# Fitting a minibinder to a Rhizobiaceae protein dehydratase

This site on a protein dehydratase from Rhizobiaceae poses a mixed chemical problem. A binder must cover nonpolar helix surfaces, meet an exposed strand edge and accommodate the charged side chains around them. All structures and outcomes here are computed predictions, not assay results.

Target: MKTGETFKTETLEVSSKDIIDFAALWDPQPFHLSAEAGKGTQFGGLIGSGLQSLCSMVKLGVESGFLTKNGIAGLSVENLRFRAPLRPEMVVYAEFEVKNARPSSKDPQRIIATLAATLKDVAGPTIITADLVNLYHNTEGV

Starting binder: DDDELESIVDGLMSLSEEELRRFVREANSGPSRRVRVFVVVRVSPSDGRDILLIIIFLNLNGRLIIIFLFYPVRRRRRRSS

Each variant mutates the incumbent, the best binder so far, and is compared with it.

## 1. E6D/D10A/R63Q

Problem: Binder E6 forms a salt bridge with target R110, D10 with target K106 and R110, and R63 grazes target E78. Should E6D/D10A/R63Q be considered a gain-of-binding variant?

Solution: No, it loses predicted binding and is dropped. D6 keeps its bridge, but A10 and Q63 make no lasting contact. Losing D10's charge pairs is the likeliest cause, though it is not isolated.

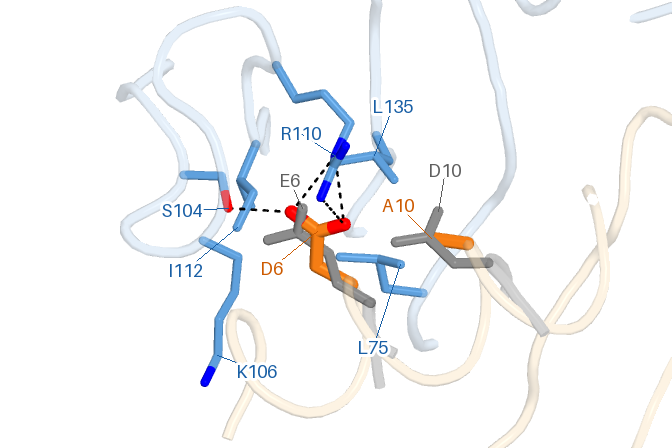
E6D and D10A (old side chains gray, new orange) appear with target S104, K106 and R110 (blue). The close-ups each come from a single predicted structure, whose polar contacts are dashed; only those that persist from model to model count as bonds in the text.

## 2. D1S/E18A/S44R

Problem: Binder D1, E18 and S44 lack stable target contacts. Is D1S/E18A/S44R a poorer binder than the incumbent?

Solution: No, it is predicted to be equivalent, and the incumbent stays. Only R44 reaches the target, brushing its E63.

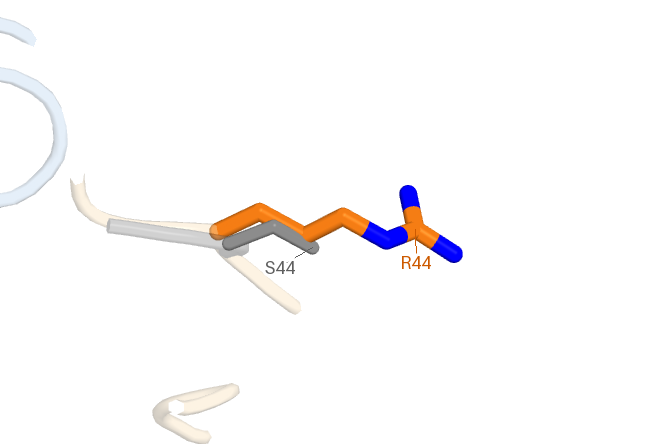
S44R has no target residue near enough to draw.

## 3. P45T

Problem: Binder P45, ending the first strand, lightly touches target V62, E63, G65 and T68. How does P45T affect the thermodynamic favourability of binding?

Solution: It goes up in the model, and P45T is kept. T45 rests on target V62, while binder S46 gains hydrogen bonds to the target backbone at E63 and S64. Removing proline's ring may let the adjoining loop settle.

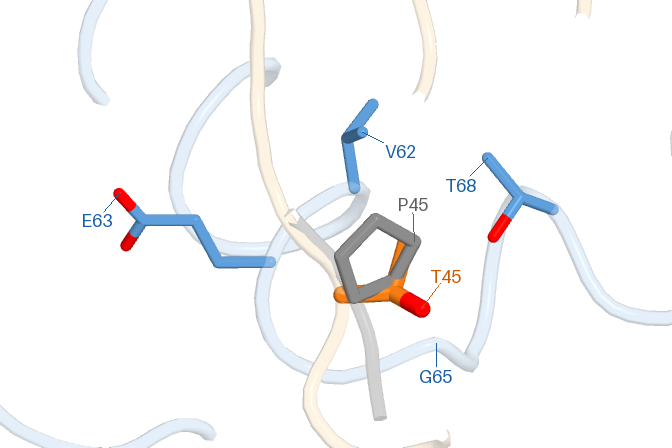
P45T appears beside target V62, E63, G65 and T68.

## 4. F38P/V41E/F68Y

Problem: Binder F38 contacts target W26, V41 grazes target K59, and F68 lies on target V58, G74 and V77. Does F38P/V41E/F68Y compromise binding?

Solution: It doesn't; it strengthens predicted binding, and all three mutations carry forward. P38 meets target F22 and W26, E41 forms a salt bridge with target K59, and Y68 hydrogen-bonds to target N134. Well-matched polar partners plausibly help, but no single mutation can be credited.

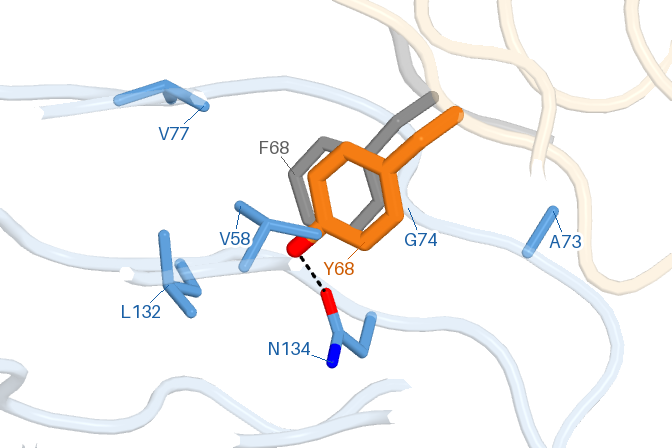
F68Y is shown among target V58, A73, G74 and N134.

## 5. L53F

Problem: Binder L53, in the second strand, sits against target K59 and V62. Does L53F strengthen or weaken the complex?

Solution: It is predicted to do neither, so leucine stays. F53 reaches target V58 as binder I55 loses it, suggesting an even trade.

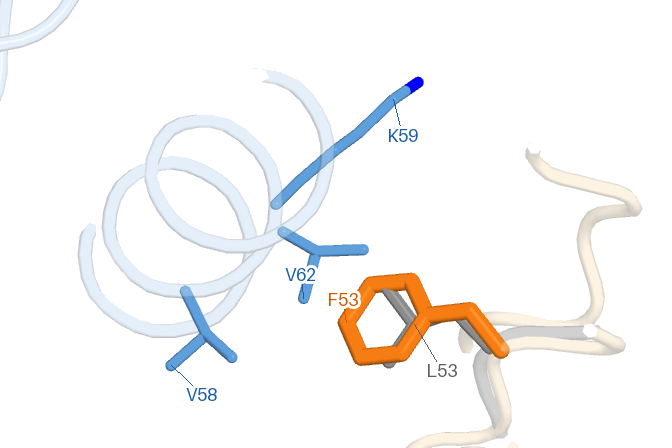
L53F appears with target V58, K59 and V62.

## 6. S32N

Problem: Binder loop residue S32 has no lasting target contact. Should S32N be considered a gain-of-binding variant?

Solution: No, the computed effect is neutral, and serine remains. N32 finds no partner either.

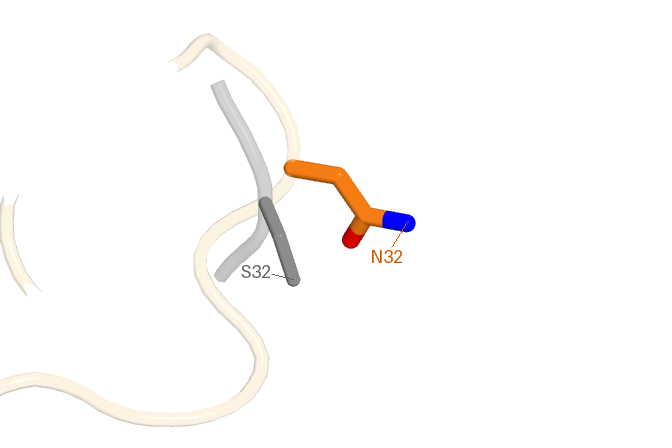
S32N is shown with no target residue in range.

## 7. L5E/I67V/F70W

Problem: Binder L5 rests on target L75, I67 skims target G74 and L75, and F70 fills a pocket lined by target V62, L67, T68 and G71 to A73. Is L5E/I67V/F70W a poorer binder than the incumbent?

Solution: Yes, it is predicted to be far poorer and is discarded. Those contacts persist, and W70 adds target N134 and Y136, so contacts alone don't explain the fall. Tryptophan may crowd the pocket, or glutamate may suit its surroundings poorly.

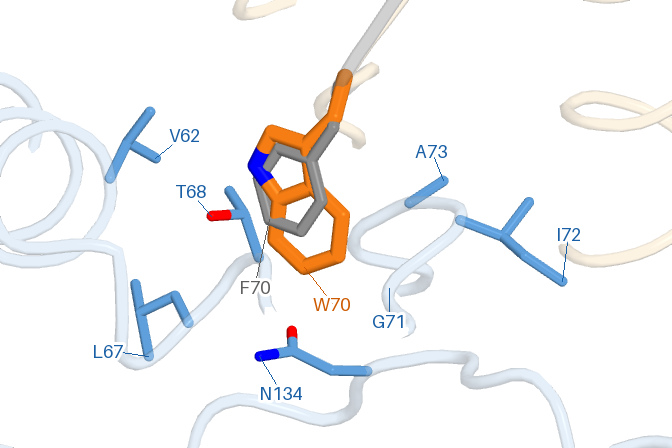
F70W is drawn among target V62, L67, I72 and N134.

## 8. I55L

Problem: Binder I55, in the second strand, lies against target helix residues C55 and V58. How does I55L affect the thermodynamic favourability of binding?

Solution: It is predicted to go down, so isoleucine stays. L55 keeps target C55 but loses V58. Isoleucine's branching near the backbone probably fits this surface better.

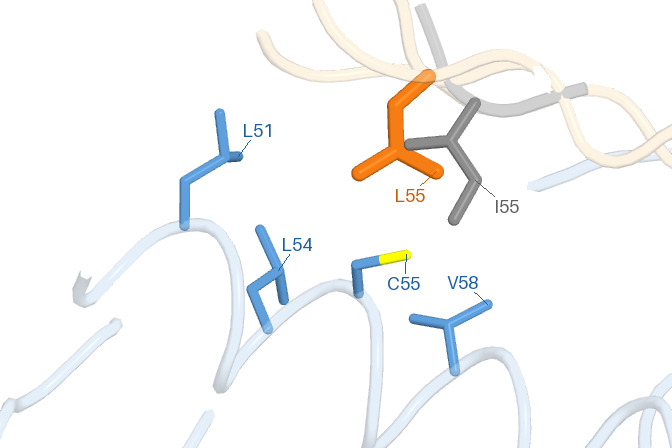
I55L appears with target L51, L54, C55 and V58.

## 9. E41Y/S46L/L53D

Problem: Binder E41 pairs with target K59, S46 hydrogen-bonds to target S64, and L53 covers target K59 and V62. Does E41Y/S46L/L53D compromise binding?

Solution: Yes, modelled binding is severely compromised, and the incumbent holds. Y41 and L46 touch their partners without the salt bridge or hydrogen bond. D53 puts a charge against nonpolar target V62, probably at a cost in lost hydration. Each may contribute.

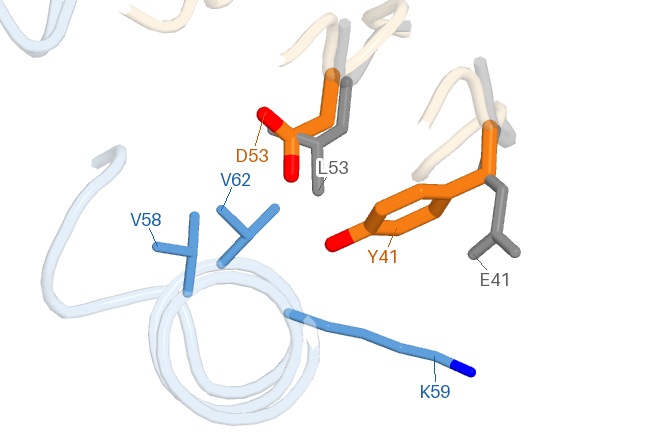
L53D and E41Y are shown with target V58, K59 and V62.

## 10. E6R/V43I/F70L

Problem: Binder E6 pairs with target R110, V43 touches target V62 and E63, and F70 occupies its pocket. Does E6R/V43I/F70L strengthen or weaken the complex?

Solution: It weakens the modelled complex and is dropped. I43 keeps valine's contacts, but R6 loses the salt bridge and L70 loses target L67 and A73. Positive charge beside a basic patch and an underfilled pocket are both plausible causes.

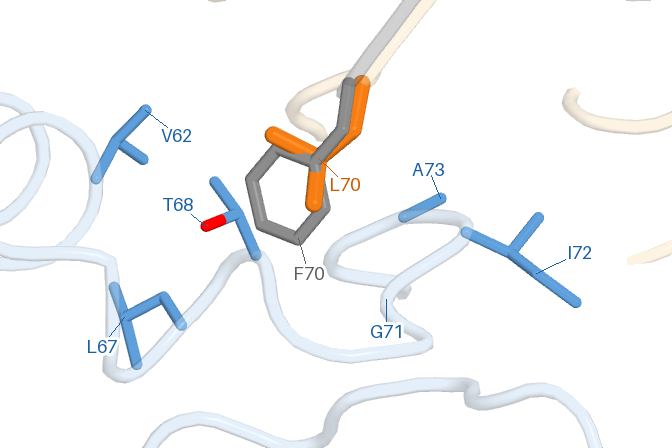
F70L is drawn with target V62, L67, T68 and A73.

## 11. S46G

Problem: Binder loop residue S46 hydrogen-bonds to the backbone of target S64. Should S46G be considered a gain-of-binding variant?

Solution: Yes, it gains predicted binding and becomes the incumbent. G46 makes a backbone hydrogen bond with target E63, while binder D47 meets target G65 and hydrogen-bonds to target T68. Glycine's conformational freedom probably lets the loop fit closer.

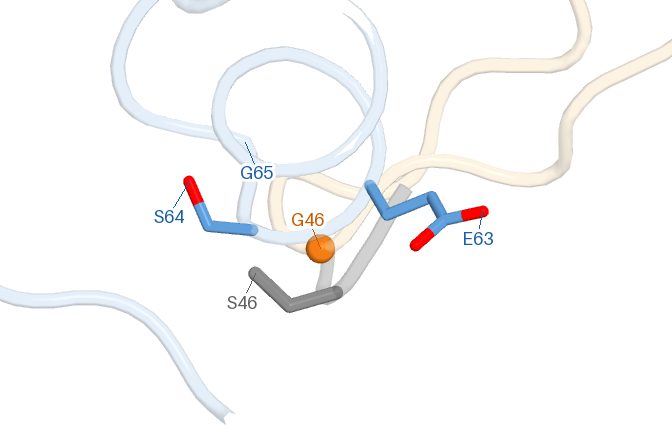
S46G appears beside target E63, S64 and G65.

## 12. L53F

Problem: With G46 in place, binder L53 still touches target K59 and V62. Is L53F a poorer binder than this incumbent?

Solution: No, it is computed to be equivalent and is not kept. Again F53 gains target V58 while binder I55 loses it.

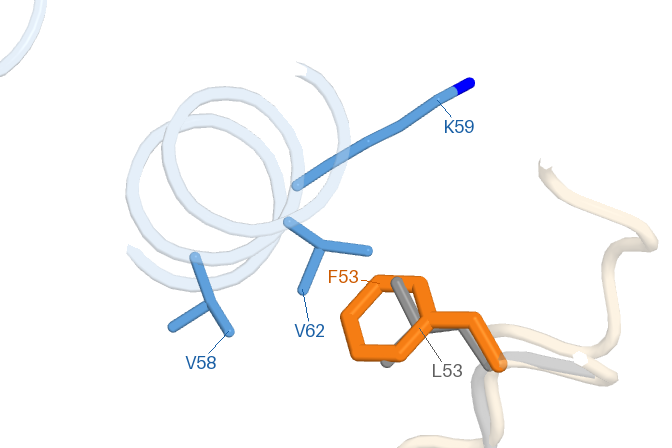
L53F is shown against target V58, K59 and V62.

## 13. I65T

Problem: Binder I65, in the third strand, lacks a stable target contact. How does I65T affect the favourability of binding?

Solution: It is unaffected in the model, and isoleucine stays. T65 only brushes target L75.

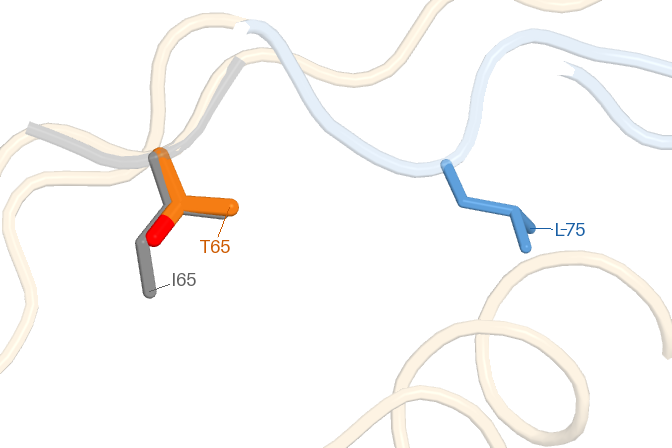
I65T is drawn near target L75.

## 14. S81Q

Problem: The binder's terminal S81 has no regular partner on the target. Does S81Q compromise binding?

Solution: No, predicted binding is intact, with no gain to keep. Q81 is equally unengaged.

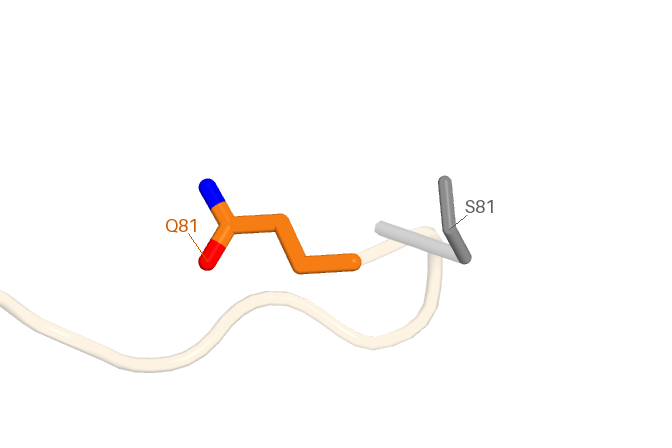
S81Q is shown with the old binder overlaid on the new pose and no target residue nearby.

## 15. P31K

Problem: Binder P31 sits in a loop, off the interface. Does P31K strengthen or weaken the complex?

Solution: It does neither in the prediction, so proline remains. The added charge finds no lasting target partner.

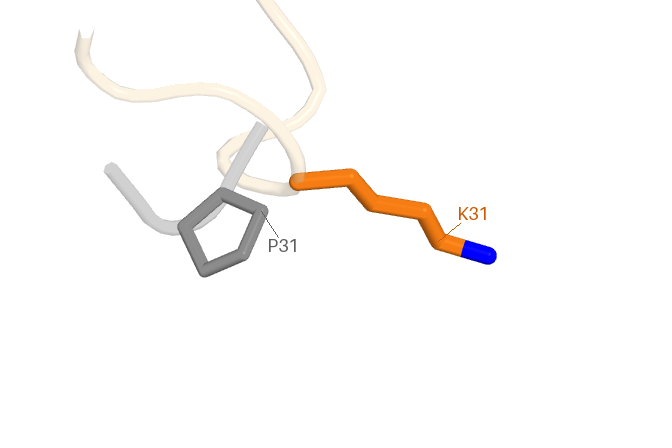
P31K appears without any neighbouring target residue.

## 16. S44H/L53F/S80R

Problem: Binder S44 grazes target E63, L53 touches target K59 and V62, and S80 is unengaged. Should S44H/L53F/S80R be considered a gain-of-binding variant?

Solution: No, the predicted effect is neutral, and the incumbent stands. H44 and R80 make no stable contact, while F53 repeats its trade at target V58.

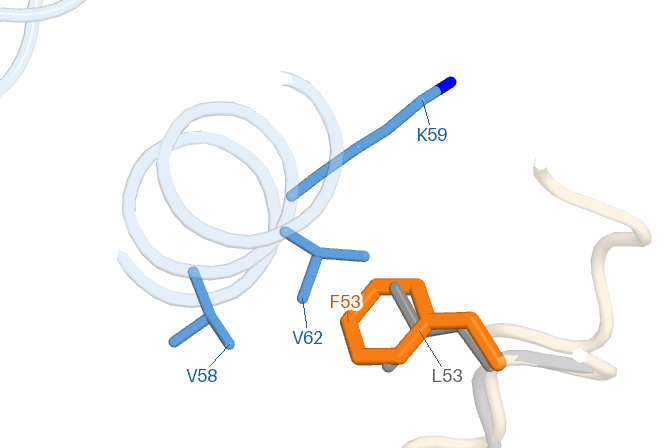
L53F is drawn beside target V58, K59 and V62.

## 17. S44H

Problem: Binder S44, in the first strand, just reaches target E63. Does S44H alone give a poorer binder than the incumbent?

Solution: No, modelled binding is equivalent, and serine stays. H44 loses that glancing contact, which apparently matters little.

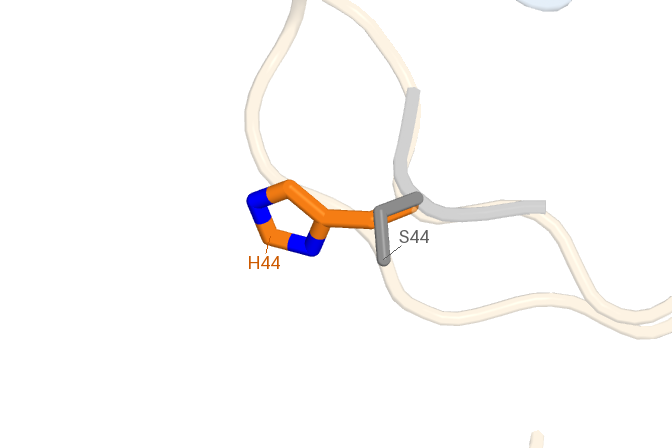
S44H has no target residue within drawing distance.

## 18. L5K

Problem: Binder L5, in the first helix, leans on target L75. How does L5K affect the favourability of binding?

Solution: It is predicted to be unaffected, so leucine remains. K5 touches target L75 and S76 and forms a salt bridge with target E78. Such bridges may only repay the cost of shedding water.

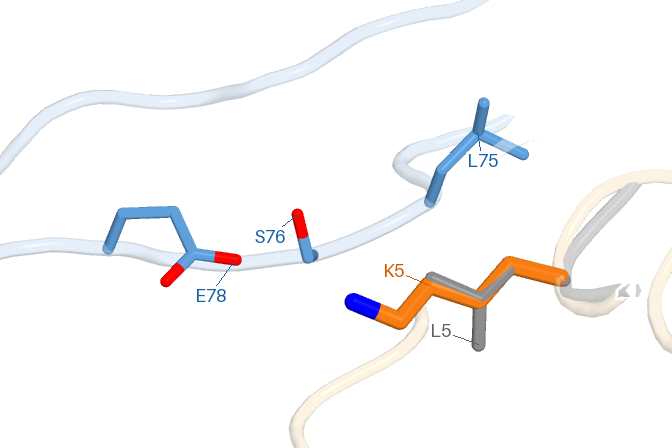
L5K appears with target L75, S76 and E78.

## 19. F70Y

Problem: Binder F70 fills the pocket beside target L67 and pairs its backbone with target I72. Does F70Y compromise binding?

Solution: No, computed binding is intact but no better, and phenylalanine stays. Y70 adds a hydrogen bond to the backbone of target L67, perhaps offset as binder Y68 loses packing against target A73 and N134.

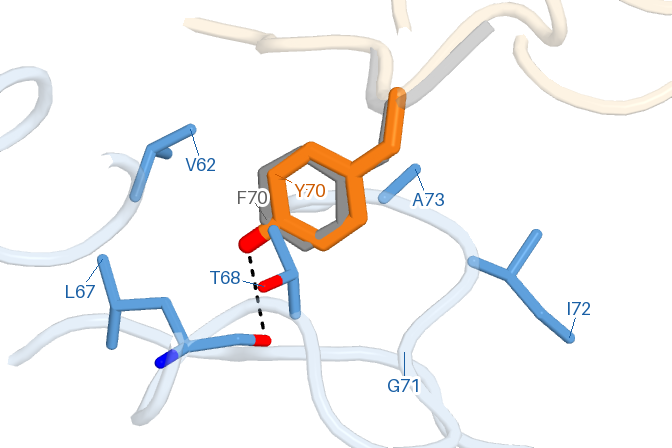
F70Y is shown among target V62, L67, T68 and I72.

## What the target wants

The best design combines F38P/V41E/P45T/S46G/F68Y. It is predicted to bind far better than the start, with a confidently modelled interface.

Final binder: DDDELESIVDGLMSLSEEELRRFVREANSGPSRRVRVPVVERVSTGDGRDILLIIIFLNLNGRLIIIYLFYPVRRRRRRSS

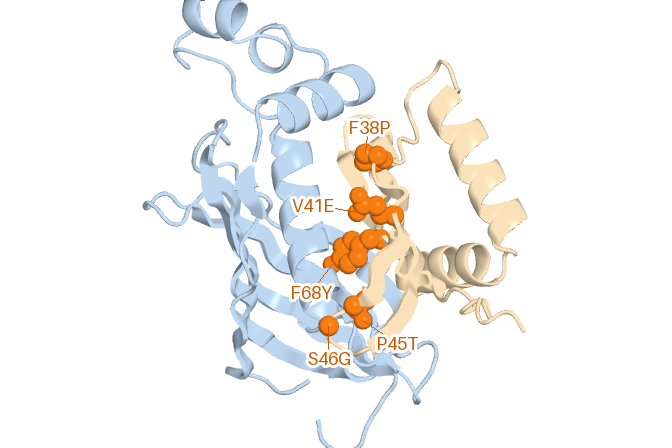
The whole final complex shows the target in pale blue, the binder in pale orange and its mutated side chains as orange spheres.

The predictions favor a binder strand paired with the target backbone at I72 and G74, carrying tyrosine at binder position 68 and phenylalanine or tyrosine at 70. Over target C55, V58 and V62, they favor nonpolar binder residues: isoleucine at 55 and leucine or phenylalanine at 53.

Around this core, binder T45 and G46 each improve predicted binding, apparently by bringing a loop onto the target backbone. The favored design also sets acidic E6 and D10 against target K106 and R110, E41 against target K59, and P38 against target F22 and W26. Evidence for these, as for binder Y68, comes only from combined mutations.

The predictions argue against leucine at binder position 55. Less certainly, since the mutations come in groups, they disfavor aspartate at 53, leucine or tryptophan at 70, glutamate at 5, and removing the binder's paired acids. Mutations away from the interface bring no predicted gain, and an extra contact alone does not ensure one.